Client: The target is a mobilization protein from Gammaproteobacteria.

Target sequence: MLISSFHERQTRNNEKIKQLLNFLKEETYSDFKTLMLLFGFRDHKSLYSLLAKTERMGLIQKHVLESRTMKISLWGITSDGWRWC

Starting antibody Fv: VH: EVQLQESGPSLVKPSQTLSLTCSVTGDSITGRYWSWIRKFPGNKLEYMGYIFSAGFTYYHPSLKSRISITRDTSKNQHYLQLSSVTTEDTATYYCANLGRGYWGEGTLVTVSA VL: DIVLTQSPATLSVTPGDSVSLSCRASQSISKDLHWYQQKSHESPRLLIKYADYLMSGIPSRFSGSGSGTDFTLSINSVETEDFGMYFCQQSKQFPPTFGGGTKLEIK

Here is the predicted structure of the unmutated complex.
Amino acid sequence: MLISSFHERQTRNNEKIKQLLNFLKEETYSDFKTLMLLFGFRDHKSLYSLLAKTERMGLIQKHVLESRTMKISLWGITSDGWRWC
Amino acid sequence: EVQLQESGPSLVKPSQTLSLTCSVTGDSITGRYWSWIRKFPGNKLEYMGYIFSAGFTYYHPSLKSRISITRDTSKNQHYLQLSSVTTEDTATYYCANLGRGYWGEGTLVTVSA
Amino acid sequence: DIVLTQSPATLSVTPGDSVSLSCRASQSISKDLHWYQQKSHESPRLLIKYADYLMSGIPSRFSGSGSGTDFTLSINSVETEDFGMYFCQQSKQFPPTFGGGTKLEIK
């Protein structure tokens, strides 16, 4: 395993977190479908992993809303996320 | 520069449907969250609902089935409909992108016989 | 829903005075509290995000502080264009909720 490959993955992960937070600093909230469209993820697992990691860091939080016809999950930036980048 | 402008009738009779248009210039409505908020006489603000970029909507439970928020991305507009209005629905209505702090100028709608 | 209580309801001052406006939340909202100014017949103007971040183009005489349940908007040396309504808004939980406002008026 190459050291440069490990650093390249770390840099890409940090860049994705920054992109997510910069978007949420403007919009405050977003949903999974919107984030898939805007960030060009290849599959749902990649975005799910990013959201889970970012939430574990305390930078975003999940809100589950009940609409008339369905439950909607939103991901909102926290004050820590606002200040992170 | 992003601008929002509300438009529609300023007088609506009880039991009718209030219909308003929000026209957005300077940005695409795609990829953004658009809210409707109203200010009653006495300055109380009430969040009414969102339309999400994918077309899903969230409505405040107090408005139940009376509210509908829709959009037309080709016109860069989104719309509010509030059915079965009463005089208690008299308010100034705003469209907004709350996250960015952008609000329209507001339009006063009076519900009166 | 999170209730935001603003005080005082009305604050009468002379230009040049320094003032503080209070917003209190019914439960902790961390720093997820934002301040708006609204003058008669105008759209709301975002002043401060996340308790203390001053928005671009807002005069430096405005500042915010607080965390948890107790928040303050301060105006150092009020100017004539500052008179109007001020309200807070929380983004910690859905639905977004607003304070009842403080009217800043000339004495």

Consultant: Every structure and outcome here is computed, from predicted complexes assessed at their interface, and none is measured.

Client: Numbering sequentially along each chain, what happens with heavy G31->I, Y33->F, S53->G and A54->S?

Consultant: This design is a better predicted binder and becomes the current lead. Heavy I31 rests against target T34, whereas glycine only grazed the surface. Heavy S54 hydrogen-bonds to target D31 and T34 and lies against K33, where alanine had no stable contact. Heavy F33 keeps target E27 and Y29 but gives up D31 and L74, and heavy G53 makes little contact. The new grip around target T34 probably helps, though no single swap can take the credit.

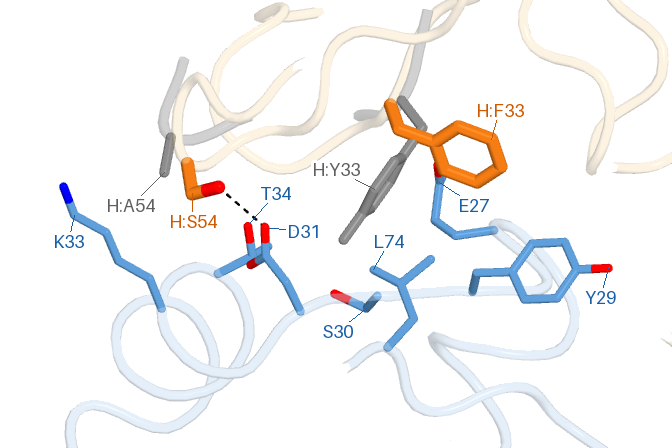
Heavy Y33->F and A54->S near target Y29, D31, K33 and T34, with old side chains gray, new ones orange and target residues blue. Throughout, dashed lines are the polar contacts of just the one model drawn; the text follows the consensus of the predictions, so the two can differ.

Client: What about heavy R32->L, Y58->F and G99->T with light K31->V?

Consultant: That ranks far lower than the current lead. Heavy L32 cannot form arginine's salt bridges to target E26 and E27, and heavy F58 loses target L65. Heavy T99 adds hydrogen bonds to target T28, but neighbouring heavy R100 trades its backbone bond with target E26 for a salt bridge. Light V31 only brushes target S79. Removing a positive charge and crowding this acidic patch may both hurt.

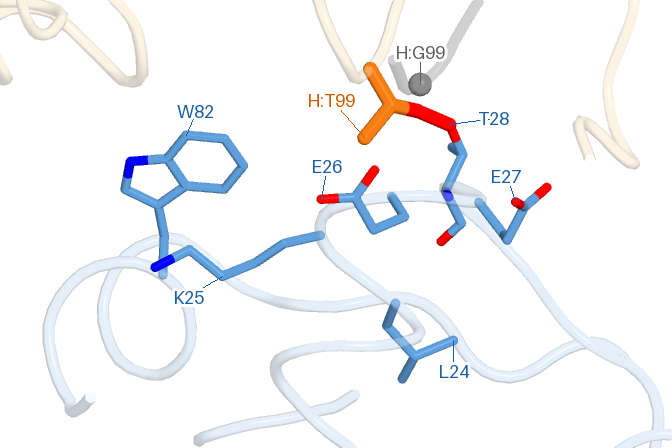
Heavy G99->T beside target K25, E26, E27 and T28.

Client: And light K31->D with Y53->H?

Consultant: The pair is expected to enhance affinity, and both swaps join the current lead. Light K31 held a positive charge beside target R83. Aspartate turns that repulsion into a salt bridge and also hydrogen-bonds to target S79. Light H53 sits against target W82, as tyrosine did. The charge reversal is the likelier explanation, although it is not tested alone.

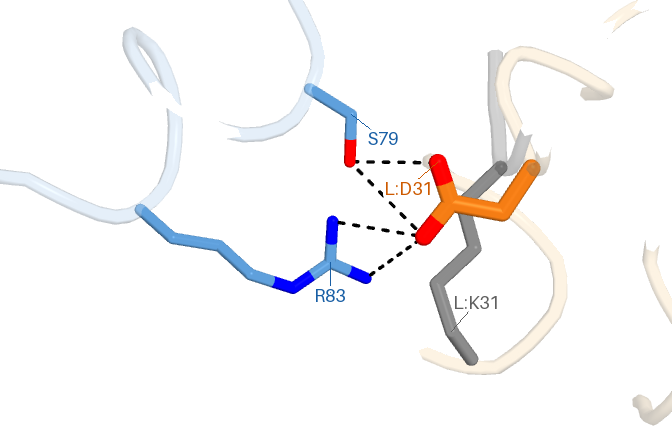
Light K31->D with target S79 and R83.

Client: How do heavy G53->W and Y59->W fare with light K49->R and Y50->A?

Consultant: They give a far poorer predicted binder. No reliable placement on the target emerges, so the new contacts are unknown. In the current lead, light Y50 lies against target S79 and W82, and heavy G53 is close to target D31 and T34. Removing the ring from the former or forcing tryptophan into the latter could plausibly upset the fit.

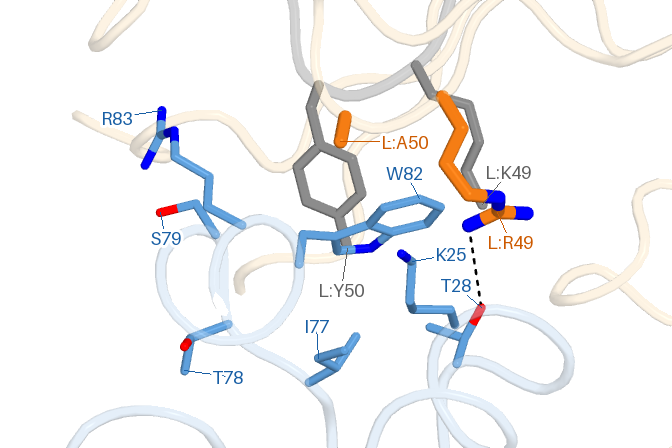
The sites of light Y50->A and K49->R, with target K25, S79, W82 and R83.

Client: What comes of heavy T57->D with light D31->Y, Y50->F and F94->M?

Consultant: The design ranks lower, so the current lead stays. Light Y31 still touches target S79, but loses the hydrogen bond to it and the salt bridge to R83, which may be the main cost. Light F50 keeps target W82, and light M94 keeps phenylalanine's partners. Heavy D57 adds a backbone hydrogen bond to target S67.

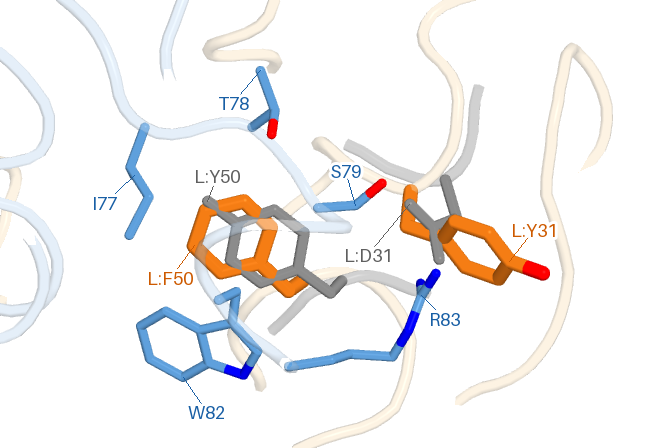
Light Y50->F and D31->Y near target I77, S79, W82 and R83.

Client: Suppose the swaps are light H53->I and F94->L?

Consultant: Together they are expected to reduce affinity sharply. Light F94 spans target Y29, L65 and L74, and the smaller leucine no longer reaches L74. Light I53 touches target W82 and R83 but offers tryptophan no ring. Heavy R100 also loses its backbone bond to target E26. Flat aromatic side chains may suit these surfaces better than branched ones, though either swap could be responsible.

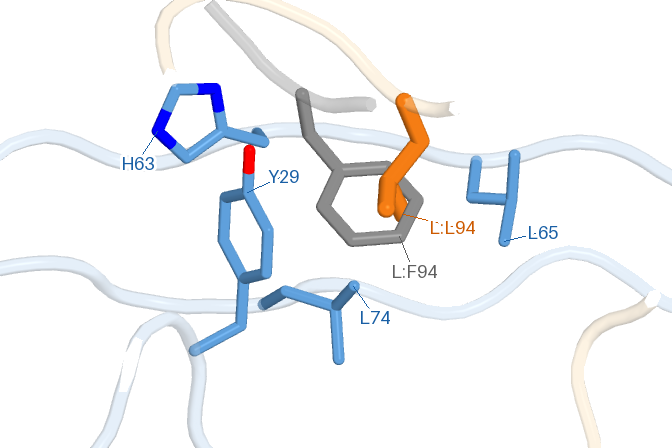
Light F94->L among target Y29, H63, L65 and L74.

Client: What of heavy Y58->S with light S91->G, Q93->D and F94->W?

Consultant: This ranks far below the current lead. The complex cannot be modelled with confidence, so contacts do not settle why. Beforehand, the backbone of light S91 hydrogen-bonds to target Y29, and light F94 rests on that same tyrosine. Disturbing both is one possible cause.

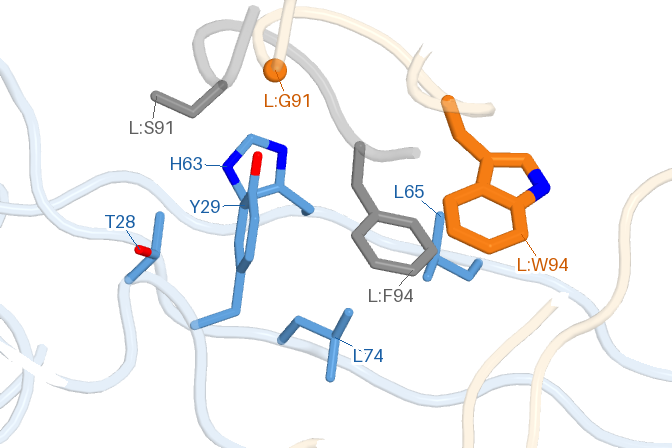
Light F94->W and S91->G, overlaid on the earlier design's pose, near target Y29, L65 and L74.

Client: And heavy I31->T, F33->E and G53->M, plus light Y50->N?

Consultant: The result is a much poorer predicted binder. Heavy T31 loses isoleucine's contacts with target F23 and T34. Heavy E33 finds hydrogen bonds to the target backbone but puts a negative charge beside target E27. Heavy M53 reaches target T34, and light N50 hydrogen-bonds to target W82. Meanwhile, salt bridges disappear from heavy R32 to target E26 and from light D31 to target R83. Poorer charge matching probably outweighs the additions.

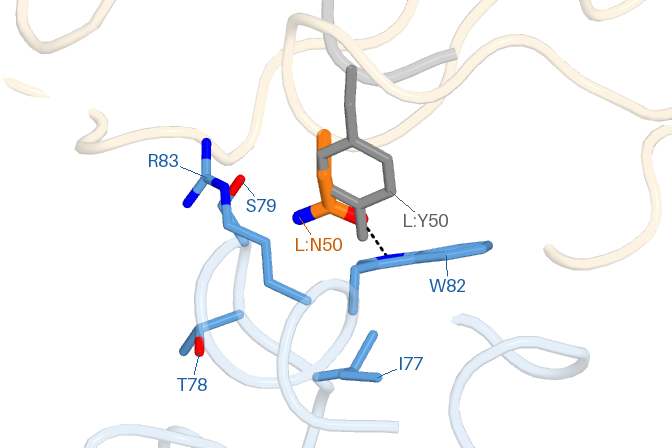
Light Y50->N beside target S79, W82 and R83.

Client: What does heavy F56->G do alone?

Consultant: It ranks higher and is carried into the current lead. Phenylalanine lay against target S67 and I72, while glycine merely skims target D31. However, heavy Y50 now meets target L74, and heavy F52 gains target S30 and D31, although heavy S54 loses its bond to that aspartate. Removing the ring may let the rest of this loop, CDR-H2, settle closer.

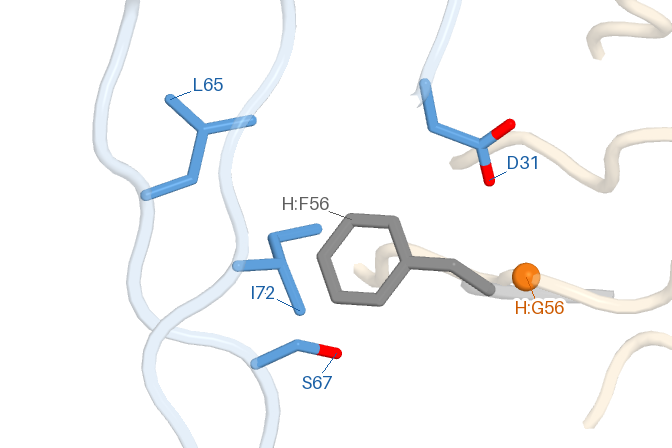
Heavy F56->G with target D31, L65, S67 and I72.

Client: How about light Q93->D and P96->M?

Consultant: Those are expected to reduce affinity. Light M96 reaches target T28 and Y29, where proline had no stable contact, and light D93 stays at the margin near target H63. But heavy I31, Y50 and F52 lose target F23, L74 and S30, respectively. The added bulk may nudge the heavy chain out of position.

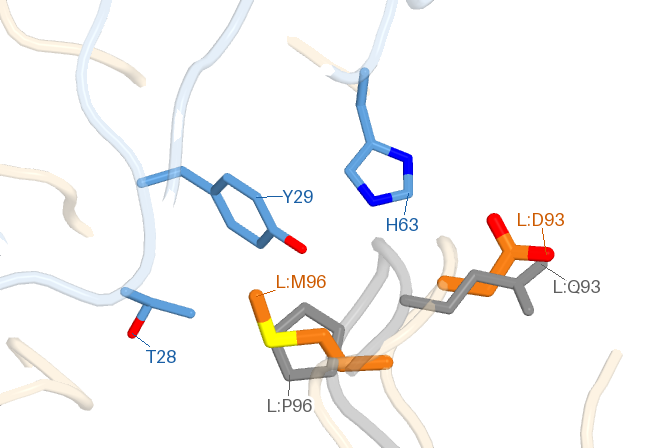
Light P96->M and Q93->D near target T28, Y29 and H63.

Client: And heavy G99->K?

Consultant: That swap alone makes a far poorer predicted binder. Lysine presses against target E26, E27 and T28, which glycine only grazed, yet forms no salt bridge itself. Heavy R100 gains one with target E26, but heavy I31 loses target F23 and heavy F52 loses target S30. Threonine here also belonged to a much lower-ranked design, so this spot in CDR-H3 seems to need glycine's small size or flexibility.

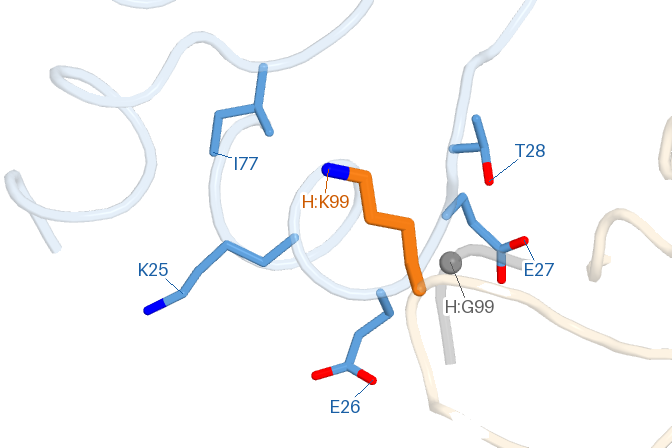
Heavy G99->K beside target E26, E27 and T28.

Client: What if heavy F33->Y restores the original tyrosine?

Consultant: The ranking is essentially unchanged, and the current lead keeps phenylalanine. Either ring lies on target Y29, with the same backbone hydrogen bond to target E27. The hydroxyl does not recover its earlier bond to target D31 and appears to add little here.

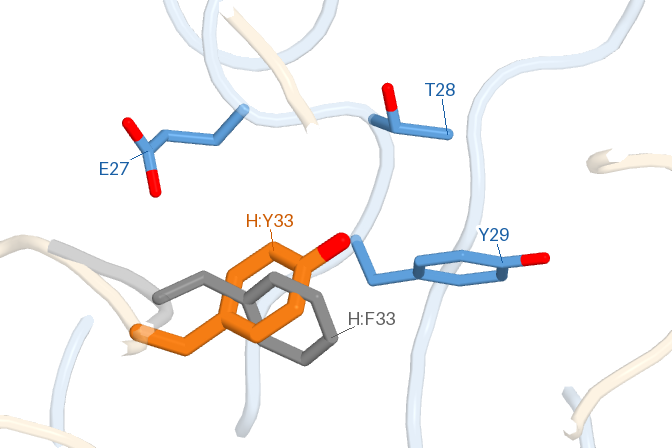
Heavy F33->Y with target E27, T28 and Y29.

Client: How does heavy R100->Y compare?

Consultant: It is expected to reduce affinity greatly. Tyrosine preserves the backbone bond to target E26 and even adds a hydrogen bond to that residue, but the salt bridge to target E27 is gone. Heavy I31, Y50 and F52 also lose some packing. A neutral hydrogen-bond donor seems a poor substitute for a positive charge beside these glutamates.

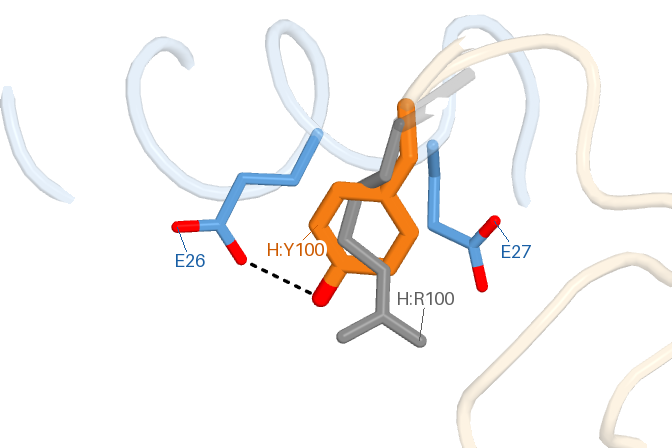
Heavy R100->Y facing target E26 and E27.

Client: What about heavy R32->H with F52->T?

Consultant: This design ranks about level with the current lead and is not adopted. Heavy H32 replaces the salt bridges to target E26 and E27 with a hydrogen bond to E27. Heavy T52 hydrogen-bonds to target D31 but lacks the ring's broad coverage. Heavy F33 picks up target L74 and heavy I31 reaches target L38, so gains may offset losses.

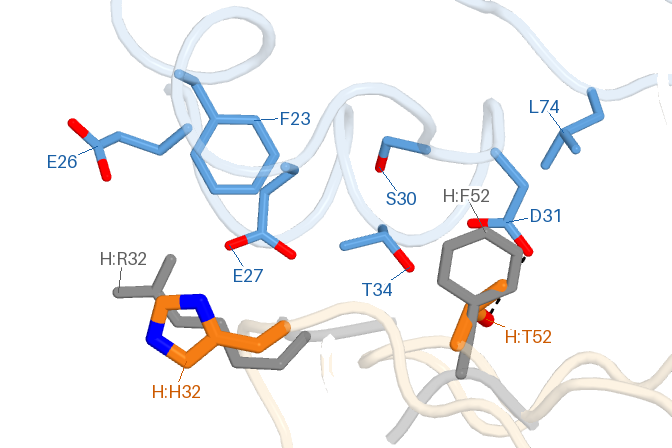
Heavy F52->T and R32->H near target E26, E27, D31 and L74.

Client: And heavy F52->L?

Consultant: It is a comparable predicted binder, so the current lead stands. Leucine holds target S30 and D31 but lets go of Y29 and L74. Heavy F33 again takes over target L74, which may explain why a smaller residue is tolerated.

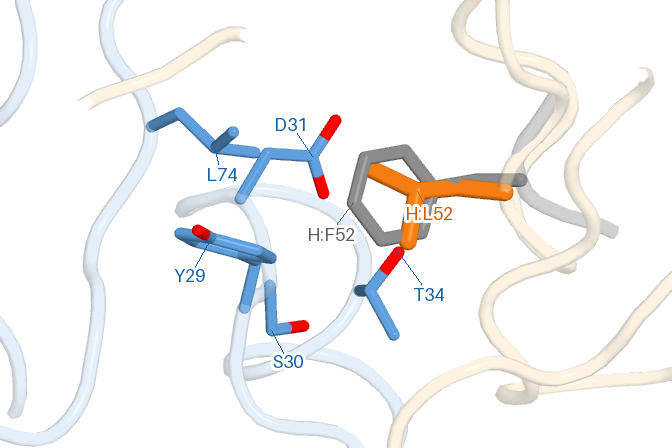
Heavy F52->L among target Y29, S30, D31 and L74.

Client: Which design comes out best overall?

Consultant: The one combining heavy G31->I, Y33->F, S53->G, A54->S and F56->G with light K31->D and Y53->H. It is a far better predicted binder than the start, with a confidently modelled interface.

Its sequence: VH: EVQLQESGPSLVKPSQTLSLTCSVTGDSITIRFWSWIRKFPGNKLEYMGYIFGSGGTYYHPSLKSRISITRDTSKNQHYLQLSSVTTEDTATYYCANLGRGYWGEGTLVTVSA VL: DIVLTQSPATLSVTPGDSVSLSCRASQSISDDLHWYQQKSHESPRLLIKYADHLMSGIPSRFSGSGSGTDFTLSINSVETEDFGMYFCQQSKQFPPTFGGGTKLEIK

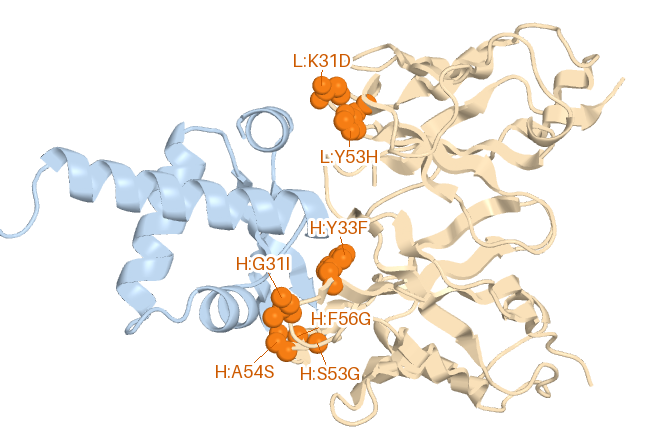
The whole final complex, with the target pale blue, the binder pale orange and side chains that differ from the start as orange spheres.

Client: So what does this target want from a binder?

Consultant: The predictions favor matched charges. Target E26 and E27 call for a positive side chain, most clearly heavy R100. Heavy R32 also pairs with them, though histidine is tolerated there alongside heavy F52->T. Target R83 suits acidic partners, supplied by light D31 and D52.

They also favor rings on the hydrophobic patches: light F94 on target Y29, L65 and L74, phenylalanine or tyrosine at heavy 33 on target Y29, and light Y50 and H53 on target W82. Around target T34, hydrophobic heavy I31 and small, polar heavy S54 fit well. Support for that pair and for the light-chain choices comes only from combined swaps. Heavy 52 is more forgiving.

Finally, the predictions favor glycine at heavy 56 and 99. They argue against bulk there, like charges beside target E27 or R83, and extra local contacts that come at the expense of packing elsewhere.